Researcher: The target is a bacterial ParB/Sulfiredoxin domain-containing protein.

Target sequence: MAKAKVKKIKWLADVEGHDYPAAESYLTLLYPQEKVAEMIARFKNAAIVQFKAKDIFRASRLSLLGVSNSHVEKDREKIKKGKSLSPLLLARDEQTGRVVIADGYHRMCAIYEFNEDAFIHCKII

Starting minibinder sequence: NLLERLEAELQYINERYLRRLQAAEDAIDDGEVDEEEGLARIREIQREQRRETQEAWRAYFAQQ

Co-folded model of the target and the binder:
Amino acid sequence: MAKAKVKKIKWLADVEGHDYPAAESYLTLLYPQEKVAEMIARFKNAAIVQFKAKDIFRASRLSLLGVSNSHVEKDREKIKKGKSLSPLLLARDEQTGRVVIADGYHRMCAIYEFNEDAFIHCKII
Amino acid sequence: NLLERLEAELQYINERYLRRLQAAEDAIDDGEVDEEEGLARIREIQREQRRETQEAWRAYFAQQ
């Protein structure tokens, strides 16, 4: 209603290829290497879906840390310039009942500051 | 090769549906449709995209 001038978040049609190695590096801290390789294959096969930023954040149980680092600022600048963002990579961790943000935490933080109701494009396995 | 052809088809599918999804999302954000109608459009677009994506994978595995 009062958000008519808010810049819309633009998305790439698919995850950028270099995001899979980044997600793999992170996931290897949480899971055995064979499982991580299977997870990456599942991400590549997964369809793009959408969830609201606030819902992903609550499911991840992460803090909204405005980490004052260059990564969040860089994503904020991309949003301001109308540049397309790579979809996030999310994994359901059934053991903890949480969503693991395998890639895109800084993008999510940057988007959340603009609009907690924004549709986040992602793959979830 | 078969994998490269699959990847190209998936990219084509994703690009087509991205335009429709973003248009529906924009319509909600701009107040052109109410949220209930907009979400219904998004869910239907997602269902269509999922079907096409599954068909592309099925054809790939059948040829492998």

The structures and binding effects we discuss are computed, and however plausible, none has been measured.

For the first trial, I'm tempted to drop the binder mutation Q22E. Would that mean missing a better binder?

Modeller: No, drop it; predicted binding declines. Q22, in the binder's first helix, only grazes the target's I9, K10, W11 and H121. Glutamate adds a negative charge and yields no reliable pose, but such faint contacts don't explain why.

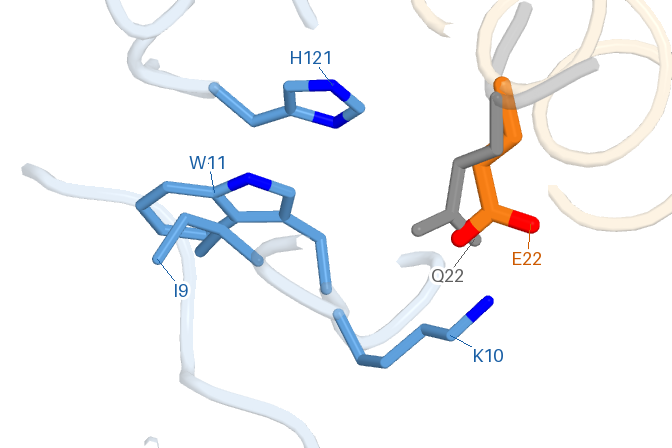
Q22E beside target I9, K10, W11 and H121, with the old side chain gray, the new one orange and target residues blue. The close-ups each come from a single predicted structure, whose polar contacts are dashed; only those that persist from model to model count as bonds in the text.

Researcher: If the E25G/D30G/L39F variant were made, would it lose its grip?

Modeller: Yes, its modelled grip loosens, and its placement becomes uncertain. Binder E25 rests against target F119 and H121, hydrogen-bonding to the histidine, while D30 forms a salt bridge with target K8. Glycines remove both side chains and tend to destabilize helices. In the second helix, L39F adds bulk against target F119. Any of these could contribute.

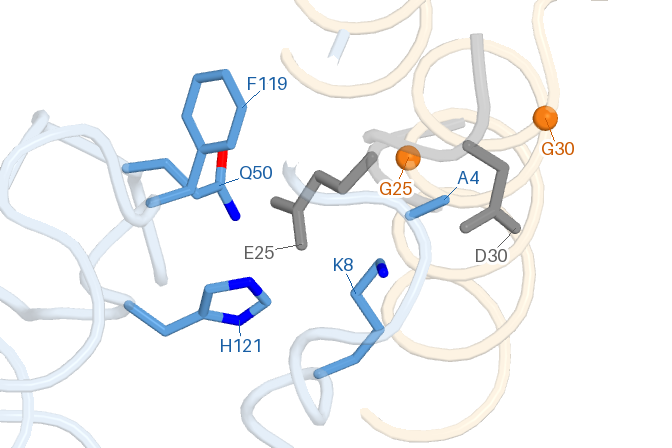
E25G and D30G, overlaid on the earlier pose, near target K8, F119 and H121.

Researcher: Compare L18A/Q22N/E25Q with the starting design. Which binds more tightly?

Modeller: The starting design is predicted to. Alanine trims the hydrophobic side chain that binder L18 lays against target W11 and A13, Q22N shortens a marginal contact, and E25Q removes the charge beside target H121. The variant has no dependable pose, and the effects can't be separated.

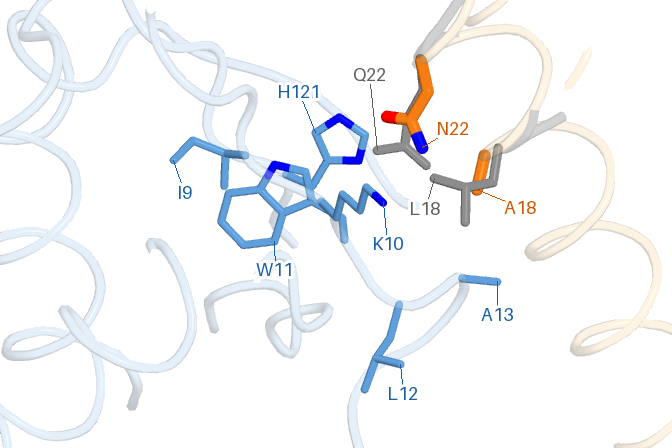
L18A and Q22N, overlaid on the earlier pose, near target W11, A13 and H121.

Researcher: If we introduced D30G alone, should we expect improvement?

Modeller: No, expect a decline. Glycine cannot make the salt bridge to target K8, and the complex no longer models convincingly. The cost may be the lost charge pair, a floppier backbone or both.

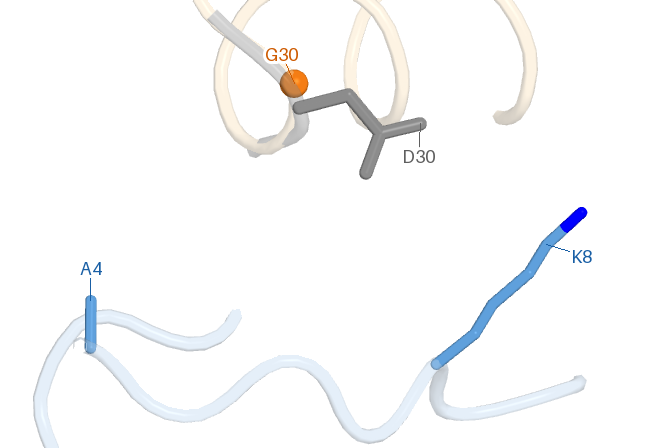
D30G with target A4 and K8.

Researcher: Does Q46L leave binding intact?

Modeller: No, it impairs predicted binding. Q46, in the binder's second helix, hydrogen-bonds to Q50 on a target strand. Leucine's side chain has no polar group to do that, which may be why no clear pose emerges.

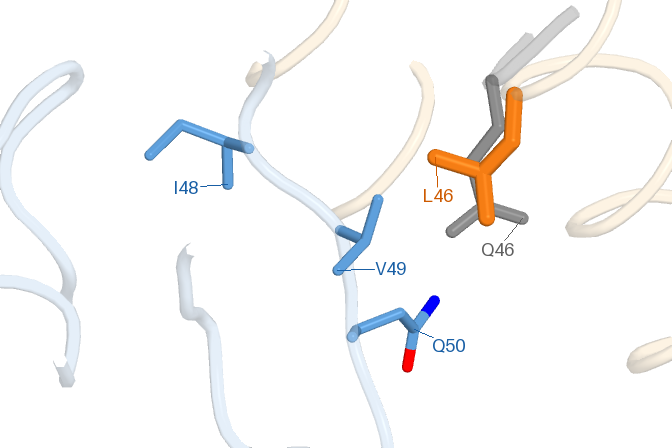
Q46L with target I48, V49 and Q50.

Researcher: Would dropping Q46N from the panel mean missing a better binder?

Modeller: Yes, keep it; it is predicted to bind far better and becomes the current lead. Asparagine retains a hydrogen bond to target Q50 with a side chain one carbon shorter, and binder D26 gains a salt bridge to target K8. Perhaps the shorter amide lets the helices sit more favorably.

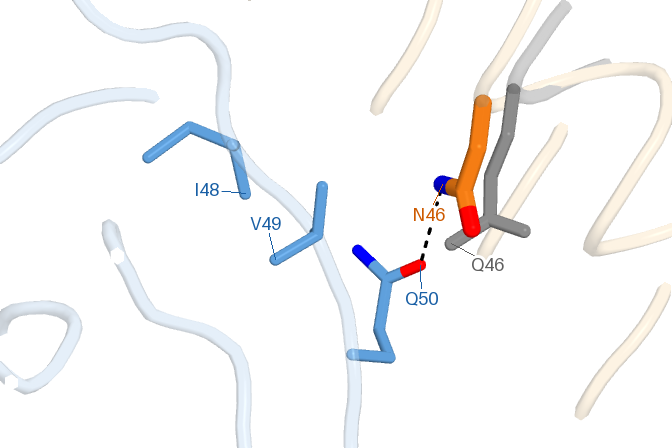
Q46N with target I48, V49 and Q50.

Researcher: Would adding N14Y to the current lead loosen its grip?

Modeller: Yes, greatly, according to the prediction. N14, in the binder's first helix, nestles against A13 and hydrogen-bonds to D14 in a target loop. With tyrosine, the placement is unreliable. A large ring probably cannot reproduce the small amide's close polar fit.

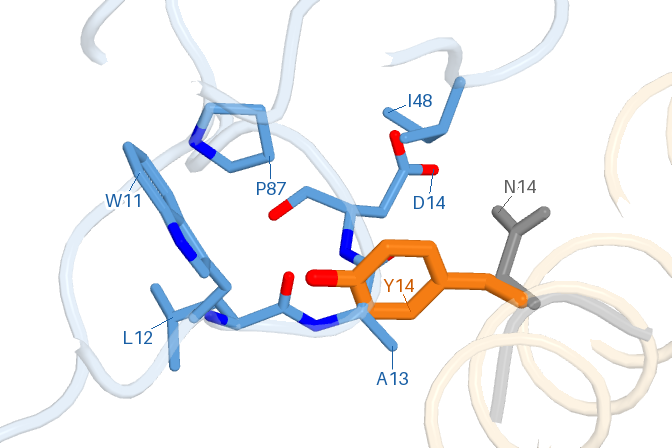
N14Y, overlaid on the earlier pose, near target A13, D14 and I48.

Researcher: Which binds more tightly, Y17F/L21S/R50L or the current lead?

Modeller: The variant has the better predicted binding, so all three mutations carry forward. At binder position 50, arginine only brushes target A47, whereas leucine settles against it, a sensible nonpolar match. Binder N46 also gains contact with target V49. Serine gives up most of L21's contact with target Q50 and H121, and neither Y17 nor F17 touches the target consistently. No single mutation can be given the credit.

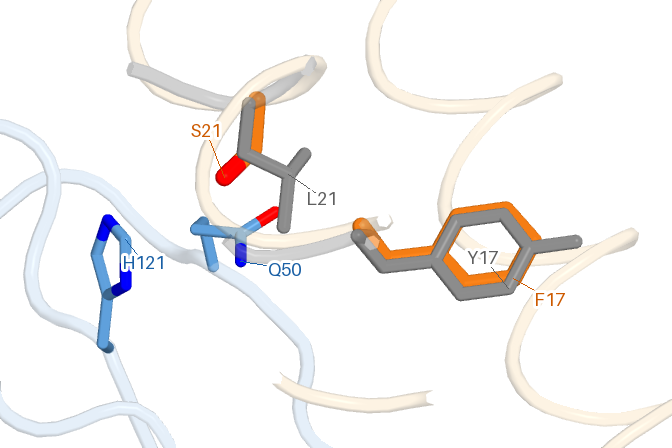
L21S and Y17F with target Q50 and H121.

Researcher: Should we expect S21T/Q22E/Q49N to improve the binder?

Modeller: No, expect a steep decline. Binder T21 hydrogen-bonds to target Q50 and touches H121, N49 bonds to the backbone of target I48, and F17 meets target I48, V49 and Q50. E22 stays peripheral. Meanwhile, binder N14 loses its bond to target D14, and E25 loses its bond and packing with target H121. With gains alongside losses, the contacts don't account for so large a drop.

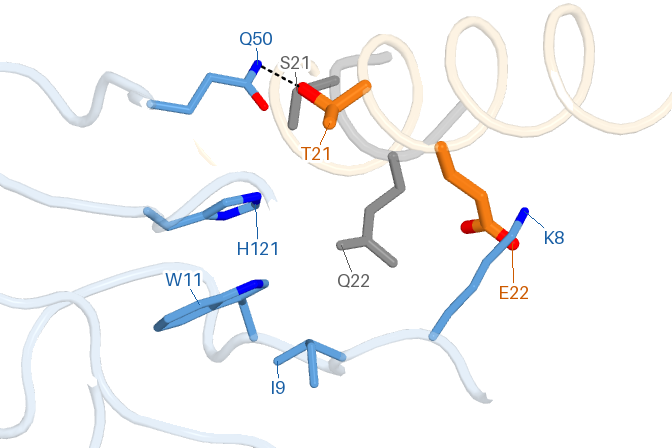
S21T and Q22E with target K8, W11, Q50 and H121.

Researcher: Does L18R/D29W/F61L leave binding intact?

Modeller: No, predicted binding suffers badly, with no trustworthy pose. Arginine puts a charge where binder L18 covers target W11 and A13. Tryptophan adds bulk where D29 meets target V6, and F61L alters a slight contact with target N45. Disturbing the hydrophobic patch is a plausible cause, but L18R isn't isolated.

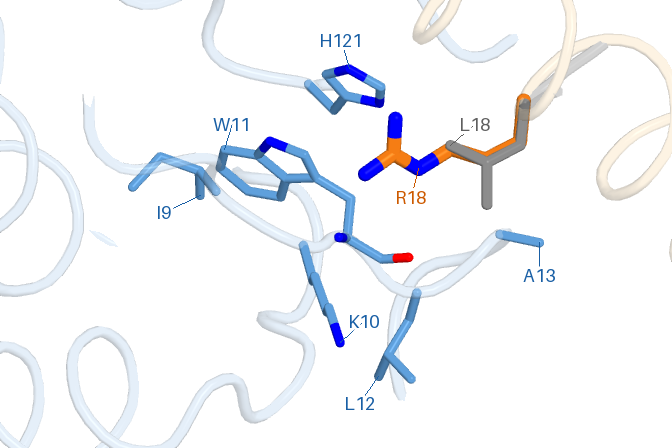
L18R, overlaid on the earlier pose, near target W11 and A13.

Researcher: Suppose I leave Q49S off the panel. Would I miss a better binder?

Modeller: Yes, it is predicted to bind better, and it becomes the current lead. Q49, in the binder's second helix, only skims target A47 and I48, while serine's hydroxyl bonds to the I48 backbone. Binder F17 now lies against target I48 and V49, N14 switches its bond from target D14 to the A13 backbone, and E25 lets go of target H121. N49 makes an I48 backbone bond too, in a combination that fares poorly, so that bond alone guarantees nothing.

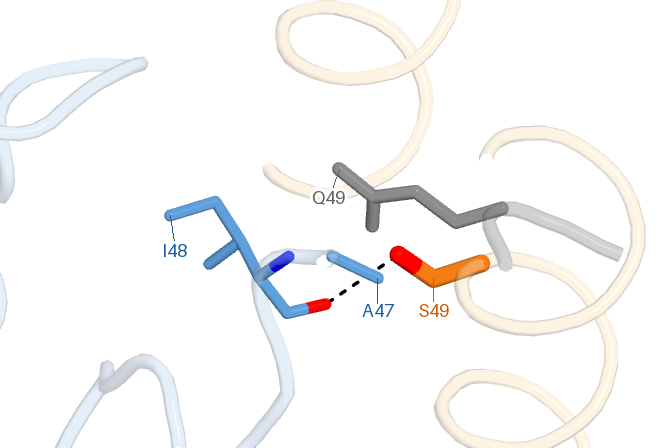
Q49S with target A47 and I48.

Researcher: If N14Y/Q22E/E25T were made, would it lose its grip?

Modeller: Yes, the computed grip is much weaker. Binder Y14 touches target A13 and I48 but lacks the A13 backbone bond. T25 still meets target F119, and E22 hardly reaches target K8. Elsewhere, binder L18 comes away from target W11 and A13, and D29 loses a salt bridge to K8, suggesting a less well seated first helix.

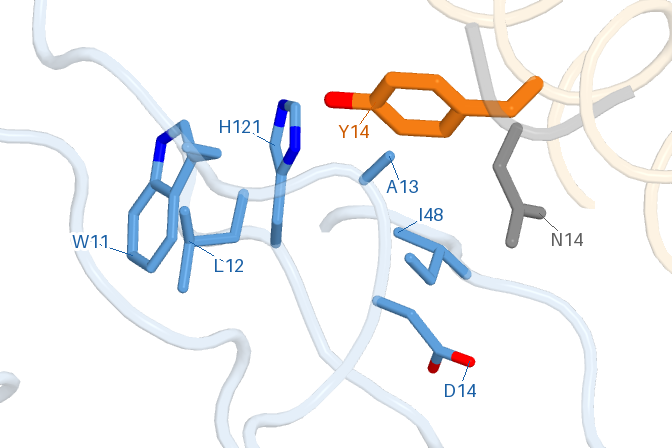
N14Y with target W11, A13, D14 and I48.

Researcher: Compare E25T alone with the current lead. Which binds more tightly?

Modeller: The current lead, by a wide predicted margin. Binder E25 lies against target F119, and threonine leaves the pose unresolved. Shorter, uncharged and branched near the backbone, it may suit both this contact and the helix less well.

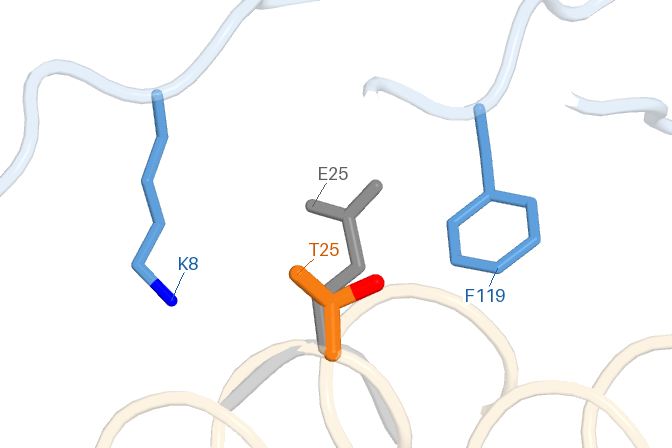
E25T, overlaid on the earlier pose, near target K8 and F119.

Researcher: If we introduced E7K/E25T/R58E, should we expect improvement?

Modeller: No, expect a large decline, without a credible pose. Binder E7 and R58 have no consistent target contacts, and reversing their charges doesn't rescue the change beside target F119. E25T could account for the result by itself.

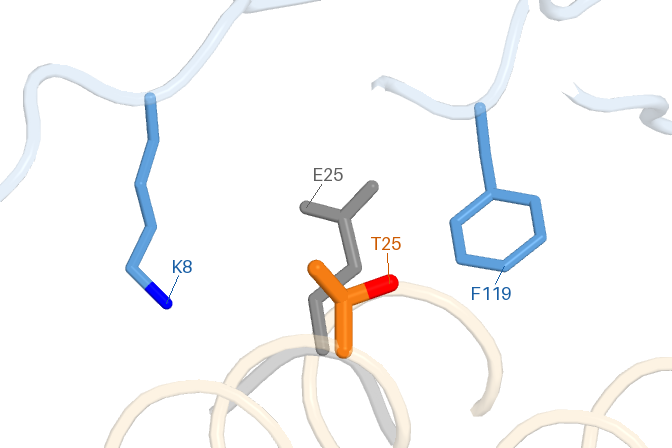
E25T from this combination, overlaid on the earlier pose, near target K8 and F119.

Researcher: Does N14Y on its own leave the current lead's binding intact?

Modeller: No, it severely impairs predicted binding. Tyrosine keeps contact with target A13 and reaches I48, but the A13 backbone bond disappears, and binder L18 parts from target W11. The ring's extra contact apparently cannot repay those losses.

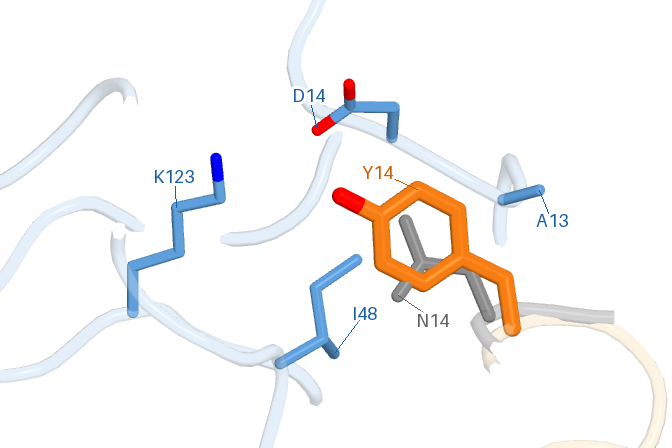
N14Y with target A13, D14, I48 and K123.

Researcher: I'm tempted to drop N46H. Would that mean missing a better binder?

Modeller: No, drop it; predicted binding falls sharply. Binder N46 fits against target V49 and hydrogen-bonds to the Q50 backbone. Histidine gives no convincing pose. It can form hydrogen bonds, but its ring probably has the wrong size or geometry here.

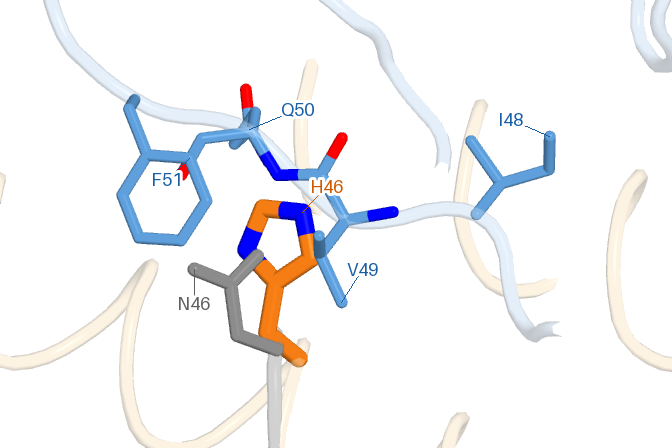
N46H, overlaid on the earlier pose, near target V49, Q50 and F51.

Researcher: Which design comes out best overall?

Modeller: The one carrying Y17F/L21S/Q46N/Q49S/R50L. It has a confidently modelled interface and is predicted to bind far better than the starting design.

Final sequence: NLLERLEAELQYINERFLRRSQAAEDAIDDGEVDEEEGLARIREINRESLRETQEAWRAYFAQQ

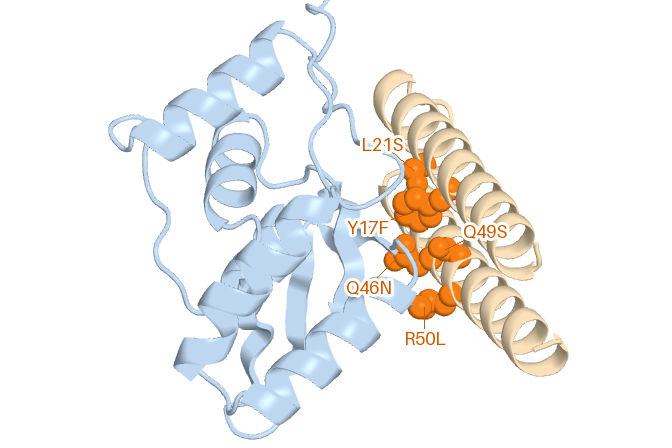
The final complex, with the target pale blue, the binder pale orange and side chains that differ from the start as orange spheres.

Researcher: What does this target want from a binder?

Modeller: The predictions favor small polar side chains that reach its backbone: binder N46 to target Q50, S49 to I48, and N14 to A13. Single mutations support each choice. Position 46 is especially selective, preferring asparagine to glutamine, leucine or histidine.

Around these, the model places nonpolar contacts, whose individual worth is less certain. Binder F17 lies along target I48 to Q50 and H121, L18 covers W11 and A13, L39 and I42 meet F119, and L50 meets A47 and V49. Binder W57 rests on target N45 and bonds to its backbone, while S21 bonds to target Q50. Acidic side chains complete the interface, with binder D26 and D29 pairing with target K8, E35 pairing with K52, and E25 lying against F119.

The predictions favor keeping that pattern and avoiding tyrosine at binder position 14, glutamate at 22, threonine at 25, glycine at 30, and leucine or histidine at 46.